Side-chain replacements in a minibinder against a bacteriophage protein

The target is a bacteriophage protein from Hyphomicrobiales, or possibly one domain of it.

Target sequence: MALSTFETYRQGILGLPMSSIWRGHGSAIFLELGQLHPVRRRDGSSGSLTGDYTVMLEWSWRIENRTSILGGSWSDEEGWDTLFKSLMGQTVQDISVFGRLPELSLALSGEKYVVSFMTAEGQPAWSILRRTGSDDQSPSLSVADGKIVADQ

Starting sequence of the 65-residue binder: MKENELRFKFNRVLALNGGFNPDDAKENLREAYEEVKDEIPDKELLEEVFEEFMEDAEEREKEQQ

A model of the two together, with the target as the first chain:
């Protein structure tokens, strides 16, 4: 079930633009894919702009081209804004998983890849949040015990 | 619960509730705290991580001003 949900979300993500990247606490980053809309808060007010899908990567990630690492969570933070700007407007060519536990790779039209690459225990490497529709009850995807899981 | 797992939970709940927008980041963090607090038995850890997030929000708010 969670694996088929991943394929469903993958199909919805293909072709969407990278519309925004923002930082959570620490080195966590959130990739807002598709058309931006205000999130609805619990009290009914409007929050920050988010895409049709949000991909969350925790504190260990990197951005690659075909042959090298361009930067990542362990890079000097002063370079992050330039790196993120280089991804804006690119469209998603693929989103896939790799490895046994698994990690996530997001391939973009400019031959850039945003990759989760965790180096420590204790938390999921990535999550996918779906925000389409008037009722945001779609499960989020993440990883637990070496497999993709859905969390409502 | 490990500290990094708790940070993941906070970040995820922030994403669902409006993110680190400087205009309302502290309110978003309080909502995130309320959503996770009952899942976290180690209350000392919960408060420590929450304070880290609040300090980050305060720093971002100052930079906006």
């Amino acid at each position: 079930m969670a694996l088929s949900t991943f394929e469903t979300y993958r199909q919805g993500i293909l072709g969407l633009p990278m519309s925004s990247i923002w930082r959570g606490h620490g080195s966590a980053i959130f990739l807002e894919l598709g058309q931006l809309h205000p999130v609805r808060r619990r009290d009914g007010s409007s929050g920050s702009l988010t895409g049709d899908y949000t991909v969350m990567l925790e504190w260990s990630w990197r951005i690659e081209n075909r042959t090298s690492i361009l930067g990542g969570s362990w890079s000097d933070e002063e370079g992050w804004d330039t790196l993120f700007k280089s991804l804006m407007g690119q469209t998603v060519q693929d989103i896939s998983v790799f490895g046994r536990l698994p990690e996530l790779s997001l391939a973009l039209s400019g031959e850039k890849y945003v990759v989760s690459f965790m180096t420590a225990e204790g938390q999921p490497a990535w999550s996918i949040l779906r925000r389409t529709g008037s009722d945001d009850q779609s499960p989020s995807l993440s990883v637990a015990d070496g497999k993709i899981v859905a969390d409502q | 619960m490990k500290e990094n797992e708790l940070r993941f939970k906070f970040n995820r709940v922030l994403a669902l509730n409006g993110g680190f927008n400087p205009d309302d980041a502290k309110e978003n963090l309080r909502e995130a705290y309320e959503e996770v607090k009952d899942e976290i038995p180690d209350k000392e850890l919960l408060e420590e991580v929450f304070e880290e997030f609040m300090e980050d929000a305060e720093e971002r708010e100052k930079e906006q001003q």

All structures and outcomes here are computed predictions, and no affinity has been measured.

The first candidate carries Arg7Tyr, and predicted affinity rises. Arg7, in the binder's first helix, only grazes target His25, whereas tyrosine packs against it. A flat aromatic ring is plausibly a better partner for the histidine than a flexible, charged chain. The second helix also engages target Arg42 more closely, with a new salt bridge from binder Glu31, although binder Asn28 loses its hydrogen bond to target Arg41. Tyr7 is carried forward.

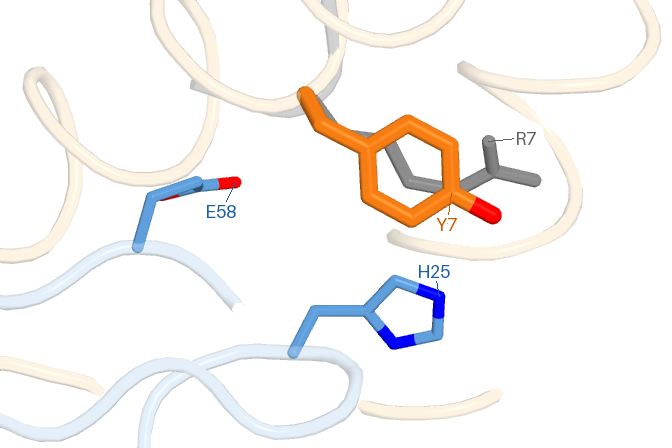
Arg7Tyr beside target His25 and Glu58, with the old side chain in gray, the new one in orange and target residues in blue. Here and below, any dashes link polar atoms that lie close in one sampled model; the text goes by what most predictions agree on, which may be fewer bonds.

Arg12Ser + Leu16Lys + Phe53Asp + Asp56Gly is predicted to weaken binding greatly relative to the best design so far. Before the change, binder Arg12 hydrogen-bonds to target Ser140, Leu16 lies at the edge of target Leu129, and the third helix meets target His25 through Phe53 and Asp56. The candidate has no reliable pose. Shortening side chains on both helices may remove too much support, but no single replacement can be blamed.

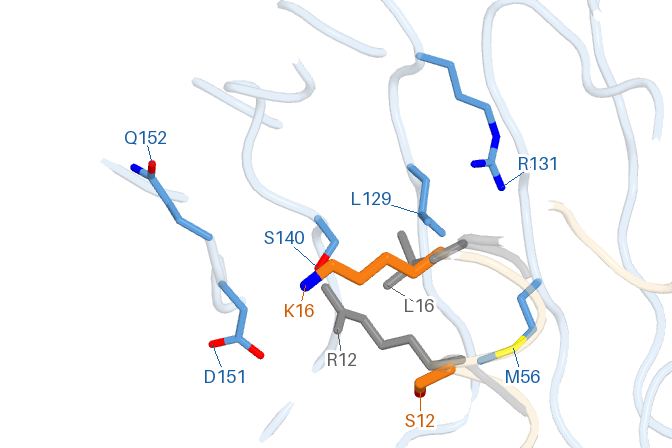
Arg12Ser and Leu16Lys near target Leu129, Arg131, Ser140 and Asp151.

With Glu31Ser + Asp56Glu, predicted affinity falls, and again the binder cannot be placed with confidence. Serine cannot reproduce the salt bridge from binder Glu31 to target Arg42. Glutamate keeps the charge of binder Asp56 but extends it farther, which may spoil its hydrogen bond to target His25.

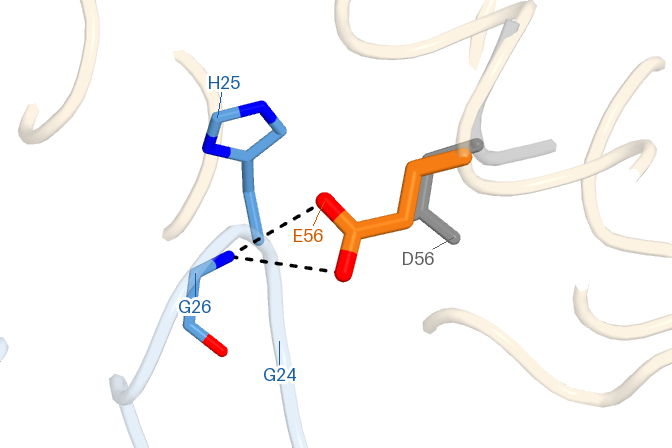
Asp56Glu near target Gly24, His25 and Gly26.

Arg12Lys + Ala32Lys brings a large rise in predicted affinity. Lys12, in the first helix, keeps arginine's hydrogen bond to target Ser140, packs against target Met56 and forms a salt bridge with target Asp151, a pairing Arg12 makes in the starting design but lacks once Tyr7 is present. The slimmer lysine may fit this partly nonpolar site more easily. Position 32, in the second helix, has no lasting target contact before or after, so Lys12 is the likelier cause, though it is not tested alone. Both lysines are kept.

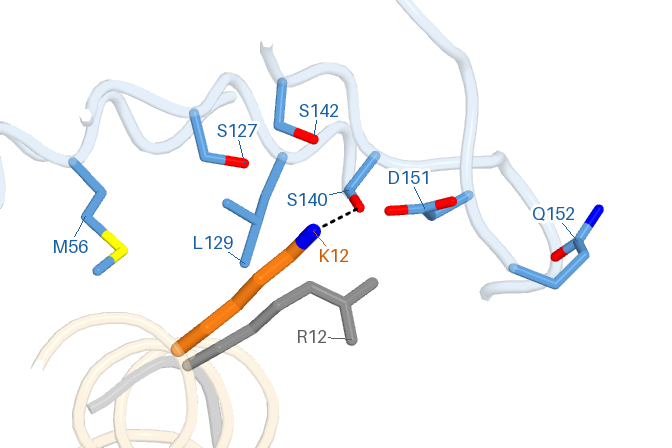
Arg12Lys among target Met56, Ser140, Ser142 and Asp151.

Predicted affinity falls sharply with Phe8His + Glu52Asp. Binder Phe8 projects from the first helix onto a broad patch formed by target Met56, Glu58, Ala125, Trp126, Ser127 and Ser142. The smaller, more polar histidine hydrogen-bonds to Glu58 but leaves most of this patch. In the third helix, shortening Glu52 to aspartate gives up a hydrogen bond and packing with target His25. Either loss could contribute.

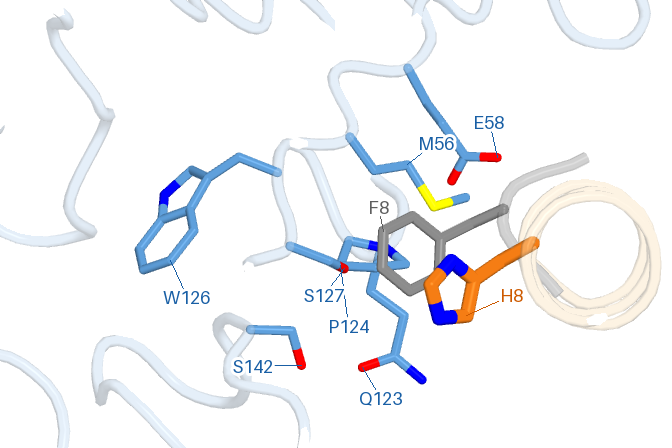
Phe8His near target Met56, Glu58, Pro124 and Trp126.

Gly19Pro on its own is predicted to weaken binding considerably. Gly19, in the loop after the binder's first helix, scarcely reaches target Trp22. Proline packs on target Trp22, Ser48 and Leu49 and makes a backbone hydrogen bond to Ser48. However, the whole binder shifts, and its Phe8 loses contact with target Ala125 and Trp126. In this sequence, the stiffer loop seems to gain local contacts at the expense of the fit elsewhere.

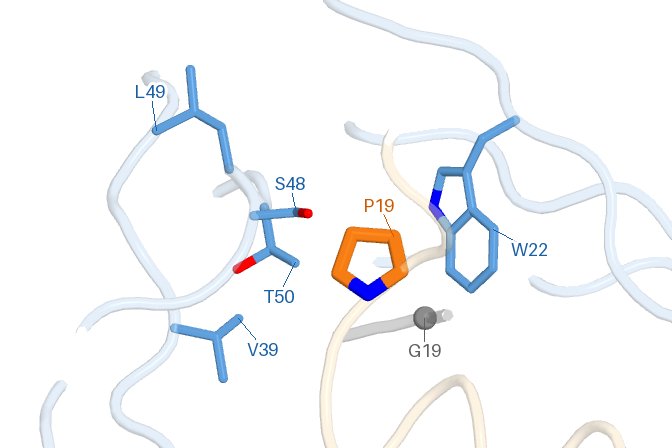
Gly19Pro beside target Trp22, Ser48 and Leu49.

The neighboring replacement Phe20Asp leaves predicted affinity essentially unchanged. Phenylalanine rests on target Gly24, while aspartate instead hydrogen-bonds to target Ser48. Binder Leu14 gains packing on target Phe30, but hydrogen bonds are lost from binder Gly18 to target Ser48 and from binder Asp56 to target His25. The gains and losses appear to cancel, and Phe20 stays for now.

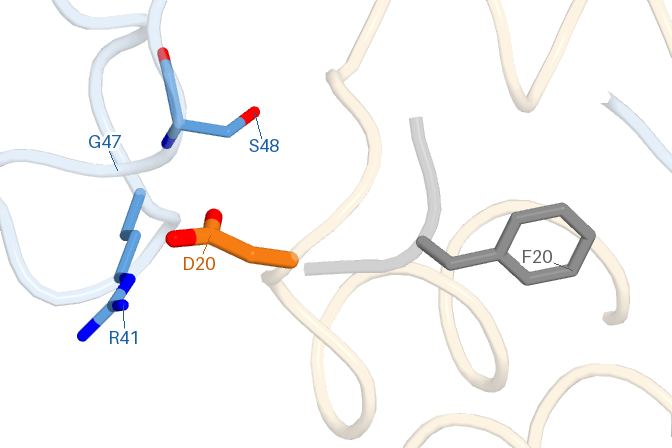
Phe20Asp near target Arg41, Gly47 and Ser48, with the old binder laid onto the new pose.

The candidate Leu14Glu + Gly18Ala + Glu27Pro + Glu31Tyr shows a steep fall in predicted affinity. Binder position 14 remains marginal to target Trp22, and Ala18 touches that ring but lacks glycine's backbone hydrogen bond to target Ser48. In the second helix, both replaced positions lose target Arg42, and the salt bridge disappears. Proline, having no backbone amide hydrogen, may also distort that helix.

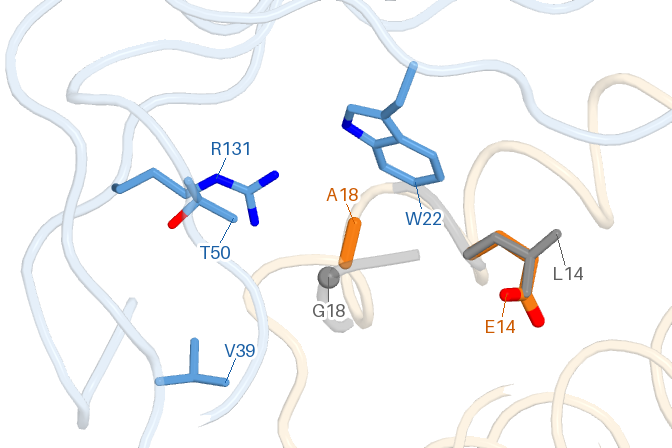
Gly18Ala and Leu14Glu near target Trp22, Val39, Thr50 and Arg131.

Ala57Val makes no appreciable difference to predicted affinity. Neither side chain at this third-helix position has a persistent target contact, so the added bulk has nothing on the target to grip. Binder Glu52 loses its packing on target His25 at no evident cost. The replacement is not kept.

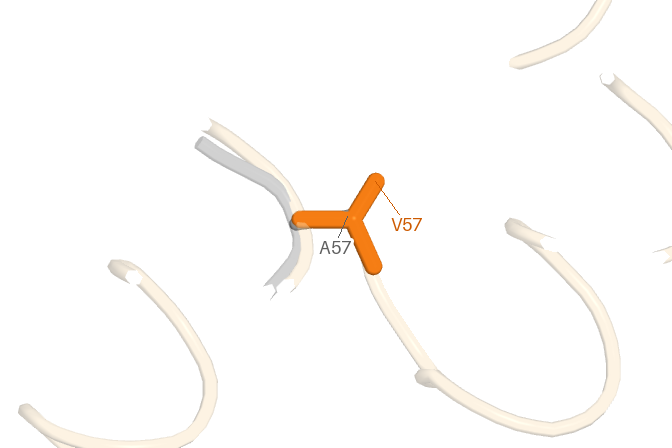
Ala57Val, with no target residue close enough to be drawn.

Phe8Asn + Asp24Ser is predicted to weaken binding severely. Like histidine before it, Asn8 hydrogen-bonds to target Glu58, but it covers none of the surface that phenylalanine does. In the second helix, Ser24 loses aspartate's hydrogen bond to the backbone of target Arg42 and only brushes target Arg41. A polar link at position 8 seems a poor exchange for broad packing, although the loss at position 24 may matter too.

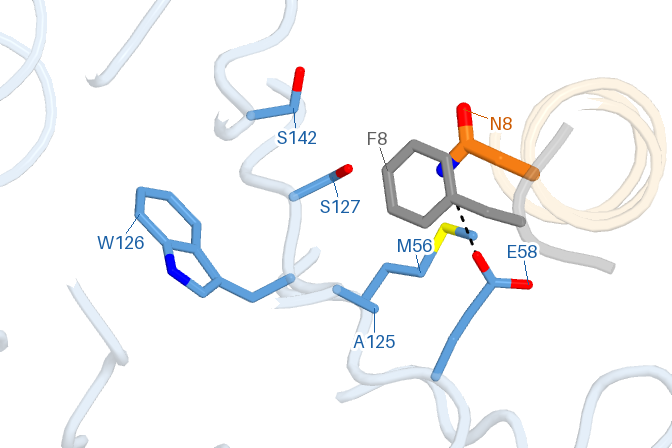
Phe8Asn near target Met56, Glu58, Ala125 and Trp126.

Phe8Ile + Asp24Glu also lowers predicted affinity, though less drastically. Isoleucine retains packing on target Glu58 and Ala125 but does not reach Met56, Trp126 or the serines. Binder Glu24 forms a salt bridge with target Arg41 while giving up Arg42. Hydrophobic character alone may be insufficient at position 8, since a branched chain cannot spread across the patch as a ring does.

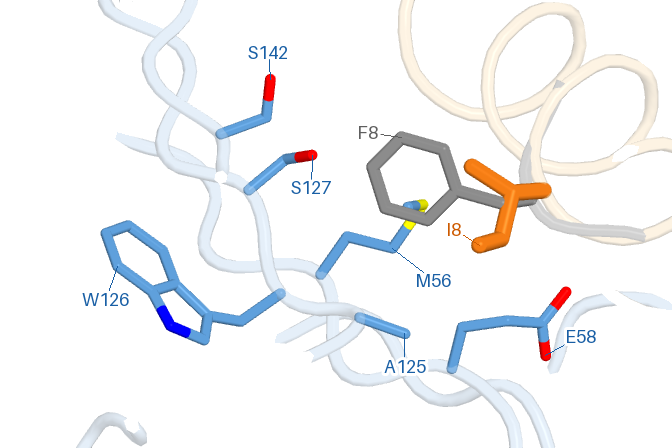
Phe8Ile near target Met56, Glu58, Ala125 and Trp126.

Predicted affinity drops a long way with Phe53Ser. The phenyl ring in the binder's third helix packs against target His25, which serine hardly reaches. Other contacts rearrange, with binder Asn11 gaining target His25 and losing target Phe30. Because this replacement is made alone, it shows that position 53 matters. The ring probably supports the histidine directly, and may also help hold the binder's helices in place.

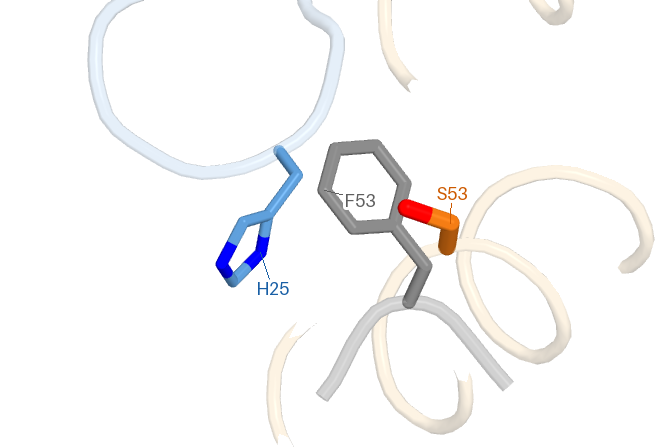
Phe53Ser beside target His25.

Lys2Asn + Phe8Trp + Asn11Leu + Phe53Gln is predicted to weaken binding greatly, and no dependable pose emerges. Beforehand, binder Lys2 packs on target Glu121, and binder Asn11 hydrogen-bonds to target Glu58 and the backbone of target His25. A leucine side chain cannot make those bonds, and glutamine removes the ring at position 53. Tryptophan might crowd the Phe8 site, but this candidate cannot establish that.

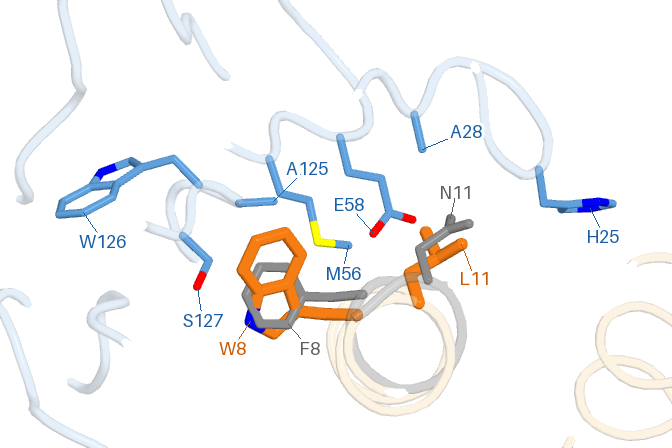
Phe8Trp and Asn11Leu near target His25, Ala28, Met56, Glu58 and Trp126.

With Tyr7Gln + Glu31Phe, predicted affinity falls. In the best design so far, binder Tyr7 packs on both His25 and Trp59 of the target, whereas glutamine makes only glancing contact with target Glu58. Binder Phe31 still lies against target Arg42 but cannot form a salt bridge. The result agrees with the earlier benefit of tyrosine, although the lost charge pair could share responsibility.

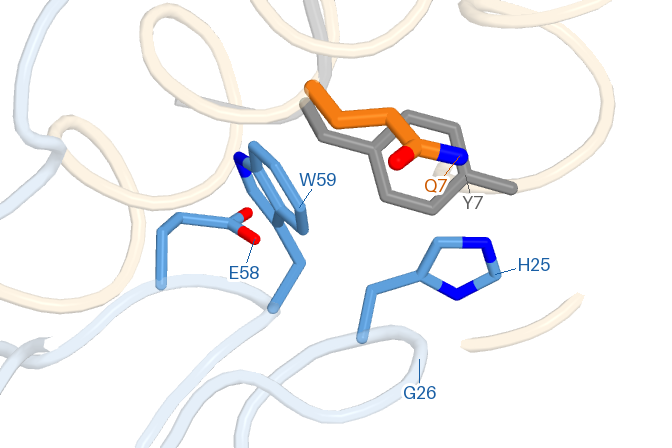
Tyr7Gln near target His25, Glu58 and Trp59.

A large fall in predicted affinity follows Lys2Asn + Phe8Asn + Phe20Leu + Arg60His. Binder Asn8 again bonds to target Glu58 and leaves most of the phenylalanine's patch uncovered. Binder positions 2 and 20 lose their packing on target Glu121 and Gly24, respectively. In the third helix, His60 lacks arginine's hydrogen bonds to the backbone of target Arg23 and Gly24, presumably because it is too short. These losses cannot be weighed separately.

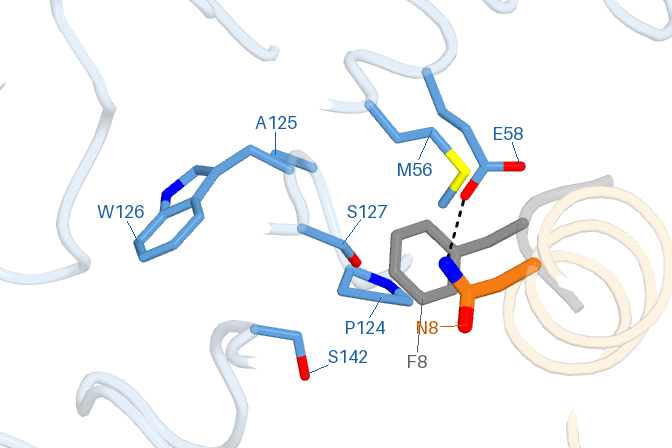
Phe8Asn near target Met56, Glu58, Pro124 and Trp126.

Gly19Pro + Phe20Asp + Glu27Lys + Arg30Lys is predicted to strengthen binding. Binder Pro19 again packs on target Trp22 and Ser48 and makes a backbone hydrogen bond to Ser48, but this time Phe8 keeps its contacts. Binder Asp20 only skirts the target, while Leu14 gains packing on target Gly24 and Phe30. In the second helix, Lys27 lies against target Arg42 as glutamate does, and position 30 stays clear of the target.

Proline alone is strongly unfavorable and aspartate alone is neutral, so the effect depends on context. Removing the bulky Phe20 may let the stiffened loop settle without displacing the binder, though the lysines could also contribute. All four replacements are carried forward.

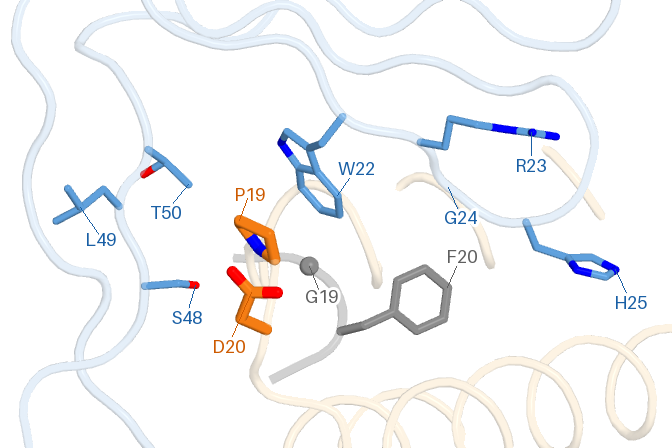
Gly19Pro and Phe20Asp near target Trp22, Gly24 and Ser48.

Predicted affinity holds steady with Glu52Ser. Serine preserves the hydrogen bonding and packing with target His25 and adds a bond from its own backbone. Position 52 therefore seems not to need a negative charge when this contact survives. With no clear gain, Glu52 is retained.

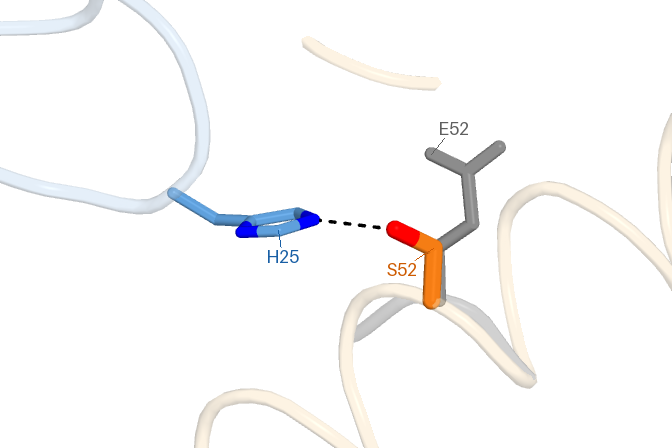
Glu52Ser beside target His25.

Asn4Gly + Asn11Gln + Leu16Glu + Glu39Gln lowers predicted affinity. Binder Gly4 loses asparagine's packing on target Trp59 and its hydrogen bond to the backbone of target Glu121. Binder Gln11 packs more widely and still bonds to the backbone of target His25, but no longer to target Glu58. Binder Glu16 keeps the backbone bond to target Arg131 while losing leucine's nonpolar contact with target Leu129. Binder position 39 stays off the interface. The losses along the first helix probably outweigh the added packing.

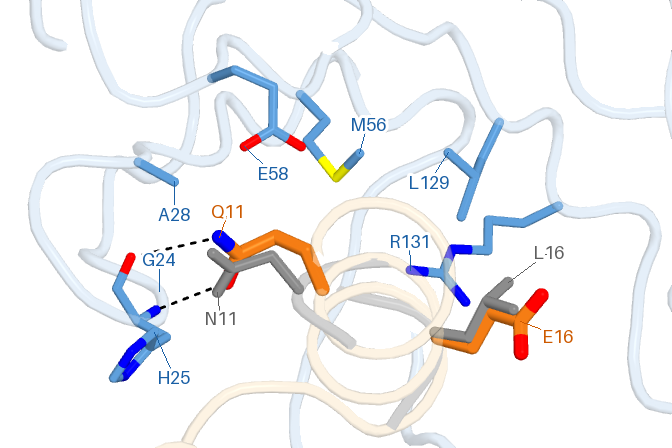
Asn11Gln and Leu16Glu near target His25, Glu58, Leu129 and Arg131.

Phe8Met + Pro19Thr + Lys27Trp + Arg60Glu is predicted to weaken binding. Methionine covers much of the Phe8 site but misses target Ser127 and Ser142. Binder Thr19 keeps target Trp22 and loses Ser48, while Trp27 packs on target Arg42 as lysine does. Glu60 cannot donate arginine's hydrogen bonds to the target backbone. New salt bridges from binder Asp20 and Asp24 to target Arg41 and Arg42, respectively, apparently do not compensate.

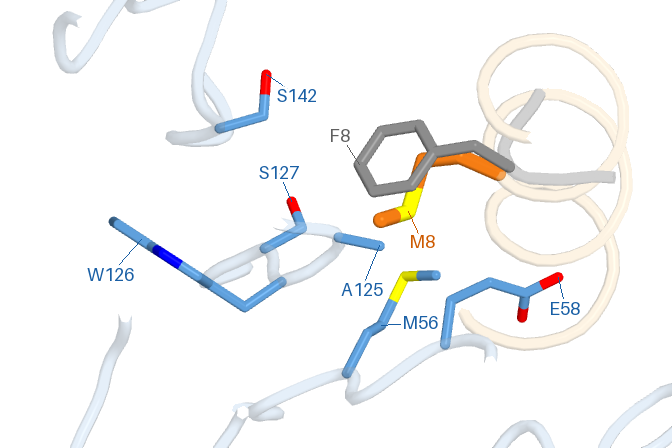
Phe8Met near target Met56, Glu58, Trp126, Ser127 and Ser142.

The best design overall combines Arg7Tyr + Arg12Lys + Gly19Pro + Phe20Asp + Glu27Lys + Arg30Lys + Ala32Lys. Its predicted affinity is far above that of the starting design, and its interface is modelled with confidence.

Final sequence: MKENELYFKFNKVLALNGPDNPDDAKKNLKEKYEEVKDEIPDKELLEEVFEEFMEDAEEREKEQQ

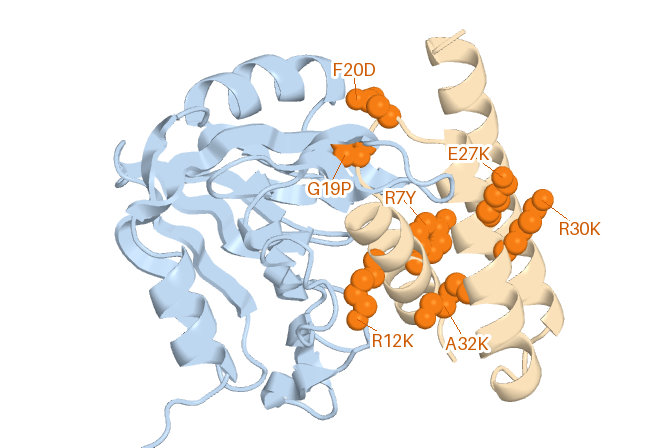
The whole final complex, with the target in pale blue, the binder in pale orange and side chains that differ from the start as orange spheres.

Against this target, the predictions favor aromatic packing supported by well-placed polar groups. Single replacements give the clearest support to binder Tyr7 and Phe53, both against target His25. Phe8 covers the patch around target Met56 and Trp126, and every candidate that replaces it fares worse, though always with other changes present. The first helix also appears best served by Asn4 and Asn11 for hydrogen bonding, Lys12 for reaching target Ser140 and Asp151, and a nonpolar Leu16 against target Leu129.

Elsewhere on the binder, the favored arrangement has acidic Asp24 and Glu31 facing the target's Arg41 and Arg42 loop, and a long hydrogen-bond donor, Arg60, reaching the backbone of target Arg23 and Gly24. Pro19 suits target Trp22 and Ser48, but helps only in the combination that also removes Phe20. Binder position 52 tolerates serine, and position 57 tolerates valine. The predictions argue against exchanging the rings at positions 7, 8 and 53 for smaller polar side chains, and against adding local contacts that pull Phe8 away from its patch.